# Reading the interface of a minibinder for Nodulation protein A

The target is Nodulation protein A from Bradyrhizobium sp. Its site spans several helices and neighboring loops, mixing charged side chains with hydrophobic ones.

Target sequence: MNIAVSRSAEEPSARTQVQWSLRWENELQLADHAELADFFRNSYGPTGAFNAQPFEGNRSWAGARPELRAIGYDARGVRAHIGLLRRFIKIDGVDLLVAELGLYAVRPDLEGLGISHSMRVMYPALQQLGVPFGFGTVRPALERHLTRLVGRQGLATLMSGVRVRSTQPDVYPNLSPIRIEDVLVVVFPLERPIGEWPAGTIIDRNGPEL

Starting minibinder, 91 residues: SDDGFEMTEDDREAARRVVRVIAENGEDLEEALDMLIDFLLMGLFRKGVSEDALKRKLDFAVEFSSENPDELDFDDPEAMVEIIEKFMAVR

Computed backbone of the complex, before any changes:
């Protein structure tokens, strides 16, 4: 229950105040990249597949560089991020234009409001791009959580049993240049209905993961 | 490599703070639960848990919330912290 407003002598505060900015990559200055790099280093931690190492210095991406970003700010700076990149992926021999979503991160404190808040900002932009589908990949372990979220919102379809081939970013020098991994695919039908998504279970990203 | 995590007092205090903010900002129980799970996921990603452990922890969260919805009281941070401690301890 959220009734604290009636108990305060101060002006009531709204929900956690987050200022969202939808930024094309060419609108970012060096200072923006430095701030984002610091945010990613703090959000991703020192180990695992999502670690801080790619974001040393002012590098605000790990693999593919986004073309459009939804960036959430609060009084302490960058709080949340999701990126978007239009690209061709290949499924079952078919080149398919998608808007890939990725590079999701939320600051570790309570002001991180989760994927649904960043998508609220990005989804209208996604709809305006005129592409057939939105596309994302997530860890398969998240399936039950995402099934609940997607079922409640109705904006996407989850596809399991899919493998994705990606190139490895050069910031991981001891890894194979090619990675093939099991993923859960999130498909957003946009200009085309979900039934027109190709049937193949092997996707070539034609480049690095976003 | 040990995917069961014991929460420190600092962790418990951070969890209490998160629960209070979620209570103030969630419009209903489902949204509040989504916000909490998102917070916990980011913490687990930073710890580098295995895929199997991540799945088991998330299975716990989904099953607990489905089977015990009346125990999910975001206006009671201590009760929620106990549930969070169980979630973090799942191996």
């Amino acid at each position: 229950m959220n009734i604290a407003v009636s108990r305060s002598a101060e002006e009531p505060s709204a929900r956690t105040q987050v200022q969202w900015s939808l930024r094309w990559e060419n609108e970012l200055q060096l200072a923006d990249h430095a701030e984002l790099a610091d945010f990613f280093r703090n959000s991703y931690g020192p180990t695992g597949a999502f670690n801080a190492q790619p974001f040393e210095g002012n590098r605000s991406w790990a693999g593919a560089r986004p073309e459009l970003r939804a960036i959430g700010y609060d009084a302490r700076g960058v709080r949340a991020h999701i990126g978007l990149l239009r690209r061709f992926i290949k499924i079952d021999g078919v080149d398919l234009l998608v808007a890939e979503l990725g590079l999701y991160a939320v600051r570790p404190d309570l002001e991180g409001l989760g994927i649904s808040h960043s998508m609220r900002v990005m989804y209208p932009a996604l709809q305006q791009l005129g592409v057939p589908f939105g596309f994302g990949t997530v860890r398969p372990a998240l399936e039950r959580h995402l099934t609940r979220l997607v079922g409640r919102q109705g904006l996407a379809t989850l596809m399991s049993g899919v493998r994705v081939r990606s190139t490895q970013p050069d910031v991981y020098p001891n890894l194979s240049p090619i990675r093939i991994e099991d993923v859960l695919v999130v498909v957003f039908p946009l200009e085309r209905p979900i039934g027109e998504w190709p049937a193949g279970t092997i996707i070539d990203r034609n480049g690095p993961e976003l | 490599s040990d995917d069961g995590f014991e929460m420190t007092e600092d962790d418990r205090e951070a969890a209490r703070r998160v629960v209070r903010v979620i209570a103030e900002n969630g419009e209903d129980l489902e949204e509040a639960l989504d916000m909490l799970i998102d917070f916990l996921l980011m913490g687990l990603f930073r710890k580098g848990v295995s895929e199997d452990a991540l799945k088991r922890k998330l299975d716990f969260a989904v099953e607990f919330s489905s089977e015990n919805p009346d125990e999910l009281d975001f206006d009671d941070p201590e009760a929620m912290v106990e549930i969070i401690e169980k979630f973090m301890a799942v191996r």

All structures and outcomes here are computed, and none has been confirmed by experiment. Mutations are always in the binder, and each variant is compared with the current lead, initially the starting design.

## Helices 2 and 3

Q: Are G43R and S66E predicted to weaken binding?

A: No, predicted binding is far stronger, and this variant becomes the current lead. Neither original residue has a steady target contact. Now R43 on helix 2 forms a salt bridge with target E111, while E66 on helix 3 pairs with target R144 and R148. Complementary charge is a likely reason, though the pose also shifts and neither mutation is tested alone.

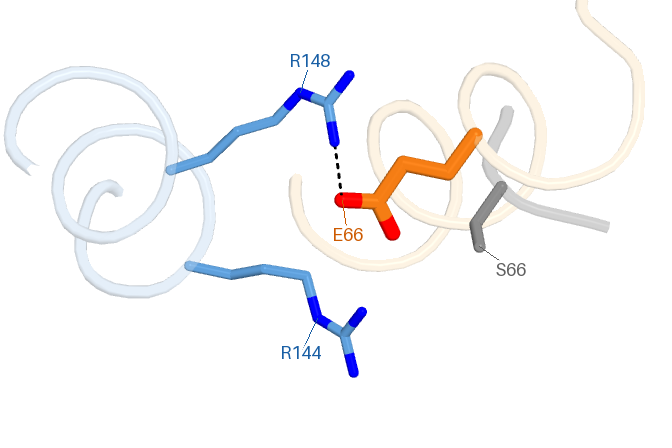
S66E beside target R144 and R148, with the old side chain gray, the new one orange and target residues blue. Throughout, dashed lines are the polar contacts of just the one model drawn; a bond that most other predictions lack is treated as absent in the text.

Q: If we introduce I37T and R43K, should we expect improvement?

A: No, expect a large decline. On helix 2, T37 still rests against target H145, and K43 keeps the bridge to target E111. Elsewhere, binder E31 loses its bridge to target R120, and binder D38 its hydrogen bond to target Y104. The contacts at the mutated positions do not explain the drop.

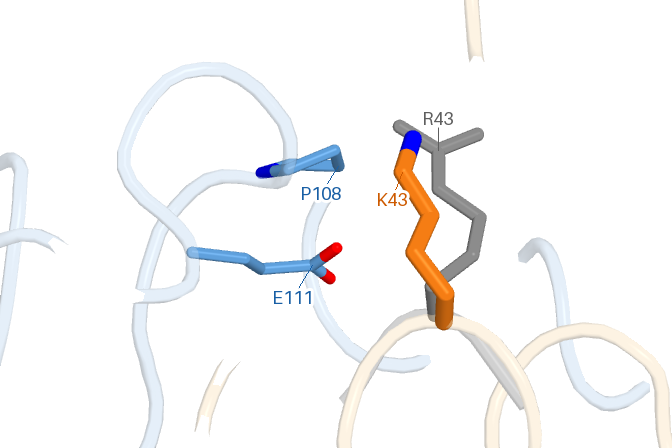
R43K with target P108 and E111.

Q: What affinity change is expected for L41M with R46G?

A: None to speak of. On helix 2, methionine takes over leucine's packing against target R139 and L142. Glycine gives up arginine's bridge to target E111 and its hydrogen bonds to the backbone of target S43 and V106. New packing elsewhere, such as binder M42 against target Y44, may compensate.

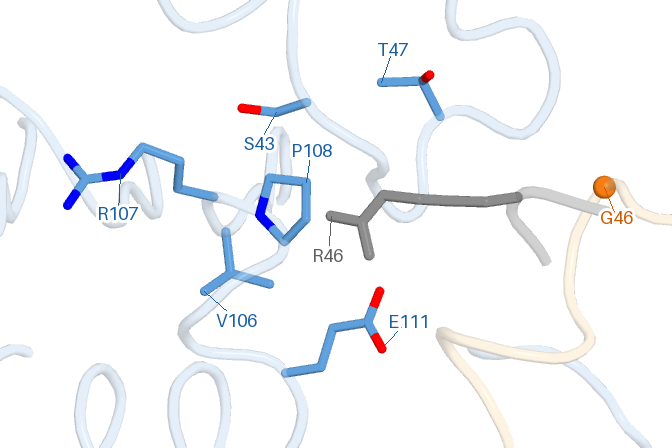
R46G among target S43, T47, V106, P108 and E111.

## Helices 1 and 2 and the binder's loops

Q: Do R17K, D28Y and F39N make a weaker binder in the prediction?

A: Yes, a far weaker one. Position 17 on helix 1 loses contact with target D109, loop position 28 has no steady partner before or after, and position 39 on helix 2 moves from target E111 to L110. Losing the aromatic ring may contribute to an accompanying shift in pose, but the mutations' effects cannot be separated.

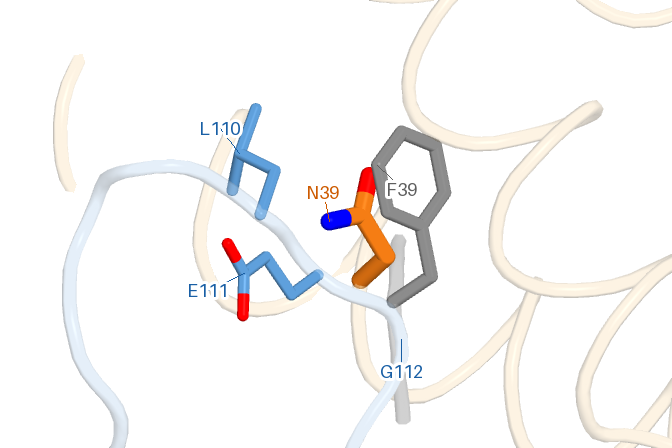
F39N near target L110, E111 and G112.

Q: Should we expect M42Q, R46G and D75E to improve the binder?

A: No, expect no meaningful change. On helix 2, Q42 only grazes target Y104, V106 and E111, where methionine packs, and G46 again sheds arginine's contacts. Loop position 75 stays off the interface. This lead seems to tolerate looser contact at that end of helix 2.

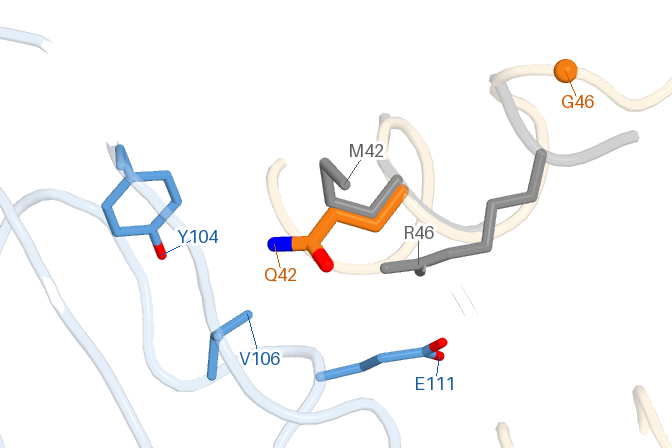
R46G and M42Q with target Y104, V106 and E111, the old binder overlaid on the new pose.

Q: What is the expected affinity change for D34L, F39L and K47H?

A: Essentially none. Along helix 2, position 34 trades a hydrogen bond with target H145 for packing against target S116, perhaps an even exchange. L39 only brushes target E111 and G112, whereas phenylalanine lies against E111. Neither residue at position 47 steadily engages the target.

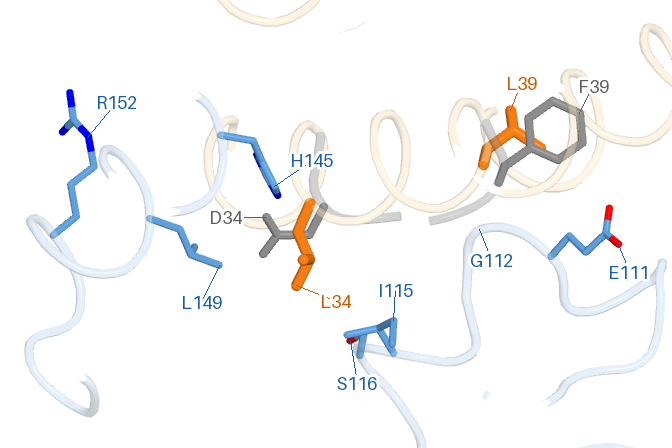
D34L and F39L with target E111, G112, S116 and H145.

Q: Are V18S and E30D predicted to weaken binding?

A: No, predicted binding is slightly stronger, and both enter the current lead. On helix 1, valine's glancing contact gives way to a hydrogen bond between S18 and the backbone of target E111. On helix 2, the shorter D30 preserves the bridges to target R148 and R152. Serine's hydroxyl may suit the exposed loop backbone, but the small gain belongs to the pair.

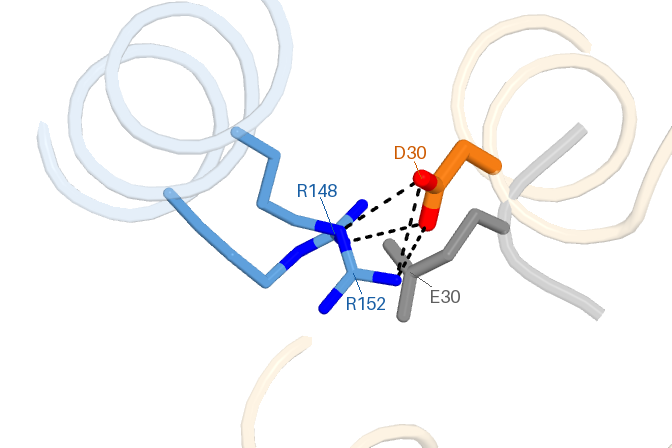
E30D facing target R148 and R152.

## Helix 2 along target H145 and R148

Q: With L33I and R46G, should we expect improvement?

A: No, expect a decline. I33 lies against target R148, as leucine does. G46 loses the bridge to target E111 and the packing against target T47 and P108, and binder S18 loses its hydrogen bond. Since earlier variants tolerate R46G, any cost it carries seems to depend on the surrounding sequence.

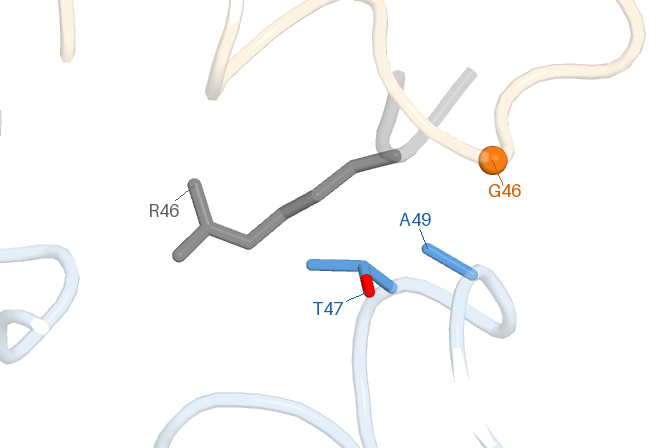
R46G near target T47 and A49, the old binder overlaid on the new pose.

Q: How is affinity expected to change with L33W and M42Q?

A: Hardly at all. The bulky W33 only skims target H145 and R148, giving up leucine's packing on the latter. Q42 similarly loosens methionine's contact with target E111. Neither original contact appears essential here.

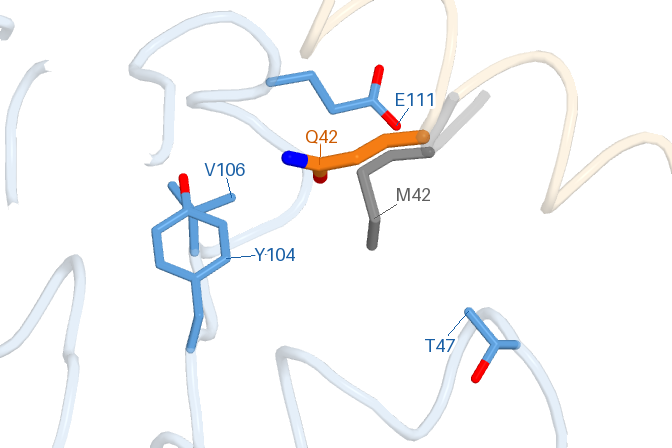
M42Q with target T47, Y104, V106 and E111.

Q: Do L33I, I37L and L41A weaken the modelled binding?

A: No, they strengthen it, and all three join the current lead. I33 and L37 keep their positions' contacts with target R148 and H145 respectively, while the small A41 no longer reaches target R139 and L142. Elsewhere, binder E24 gains a bridge to target R15, and binder D34 one to target R148, although other polar contacts disappear. The reshaped helix may seat better, but no single mutation can take the credit.

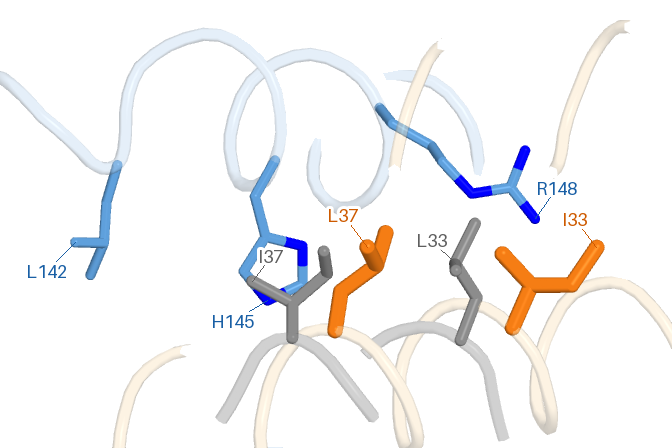
I37L and L33I beside target L142, H145 and R148.

## The helical face and its edges

Q: If we introduce V21F and D38H, should the binder improve?

A: No, expect little change. On helix 1, F21 adds target L110 to valine's partners, target G112 and L113. On helix 2, H38 hydrogen-bonds to target Y104 and the E111 backbone, replacing aspartate's bonds to target H145 and the I115 backbone. Broader contact need not raise predicted affinity.

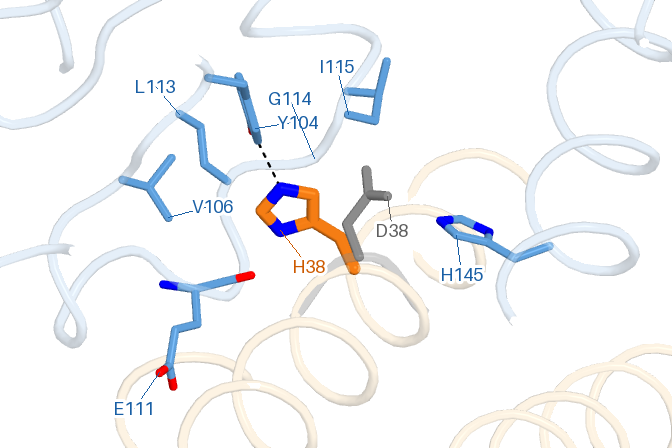
D38H among target Y104, V106, E111, I115 and H145.

Q: What affinity change is expected for R17F with L37R?

A: Nothing appreciable. F17 settles against target R15, T16 and D109, where arginine only grazes D109. R37 keeps the packing on target H145 and adds a hydrogen bond, but brings positive charge near target R148, which loses its bridge to binder D30. Repulsion may cancel the gains.

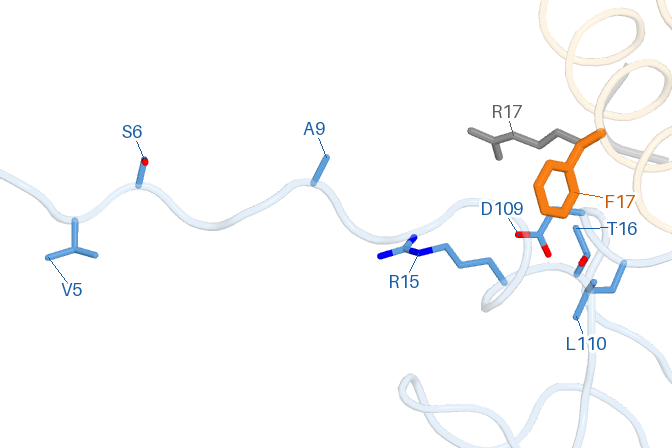
R17F with target R15, T16, D109 and L110.

Q: Are E31Y and L58I predicted to weaken binding?

A: No, predicted binding is about the same. On helix 2, Y31 replaces a bridge to target R120 with packing against target S116, H117 and R120. On helix 3, I58 keeps contact with target L142 but loses target H145. The ring's surface may offset these losses.

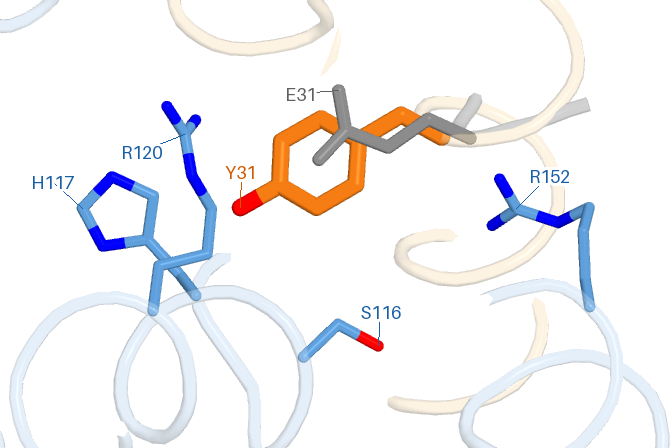
E31Y beside target S116, H117, R120 and R152.

Q: Should we expect improvement from M42R and R43Q?

A: No, expect a similar binder. Q43 gives up the bridge to target E111, while R42 forms one and retains methionine's contact with target Y104. The pose shifts, and the positive charge seems able to serve from either position.

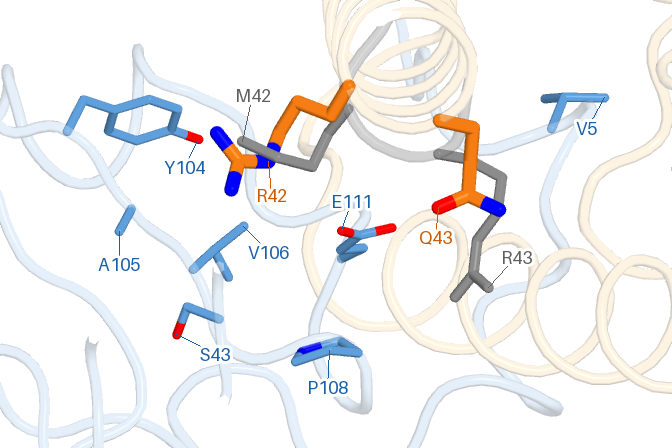
M42R and R43Q with target Y104, V106, P108 and E111.

Q: What is the expected affinity change for N25V and E27D?

A: None of note. On helix 1, V25 keeps asparagine's contact with target H117 and adds target T16. In the adjoining loop, D27 forms a bridge with target R120, which glutamate scarcely reaches. Lost packing elsewhere, including binder M35 against target L113, may balance these additions.

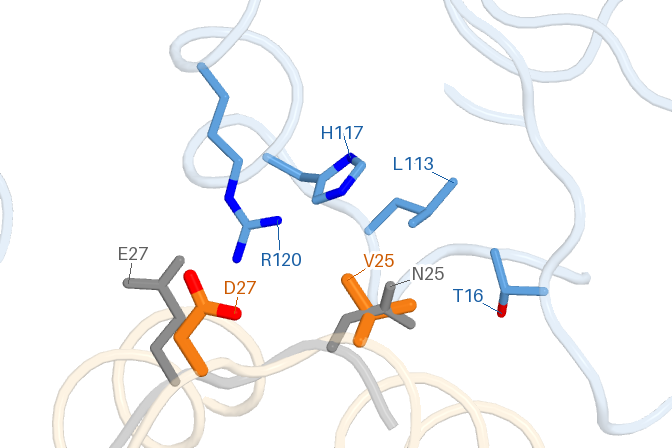
N25V and E27D near target T16, L113, H117 and R120.

## The whole interface

The best design carries V18S, E30D, L33I, I37L, L41A, G43R and S66E. Its interface is modelled with confidence, and it is predicted to bind far better than the start.

Final sequence: SDDGFEMTEDDREAARRSVRVIAENGEDLDEAIDMLLDFLAMRLFRKGVSEDALKRKLDFAVEFSEENPDELDFDDPEAMVEIIEKFMAVR

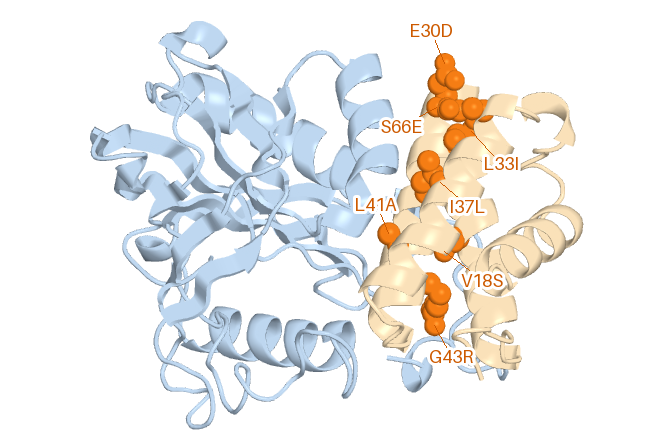
The final complex, with the target pale blue, the binder pale orange and side chains that differ from the start as orange spheres.

The predictions chiefly favor complementary charge. Target E111 suits a nearby binder arginine, at position 43 or alternatively 42. Target R148 and R152 suit acidic residues at binder positions 30, 34 and 66, while binder E51 pairs with target R139.

Between these charged patches, the favored combination on helix 2 is aliphatic I33 and L37 with a small A41. Binder L58 and V62 add hydrophobic packing against target H145, and binder V21 and I22 cover the region around target G112. Variants with larger aromatic residues at binder positions 17, 21, 31 or 33 bring no predicted gain.

The predictions disfavor I37T with R43K, the combination of R17K, D28Y and F39N, and L33I with R46G. Although the individual causes are unresolved, the cautious choice is to keep L37, F39, R43 and R46 in the binder, with its acidic side chains facing the target's arginines.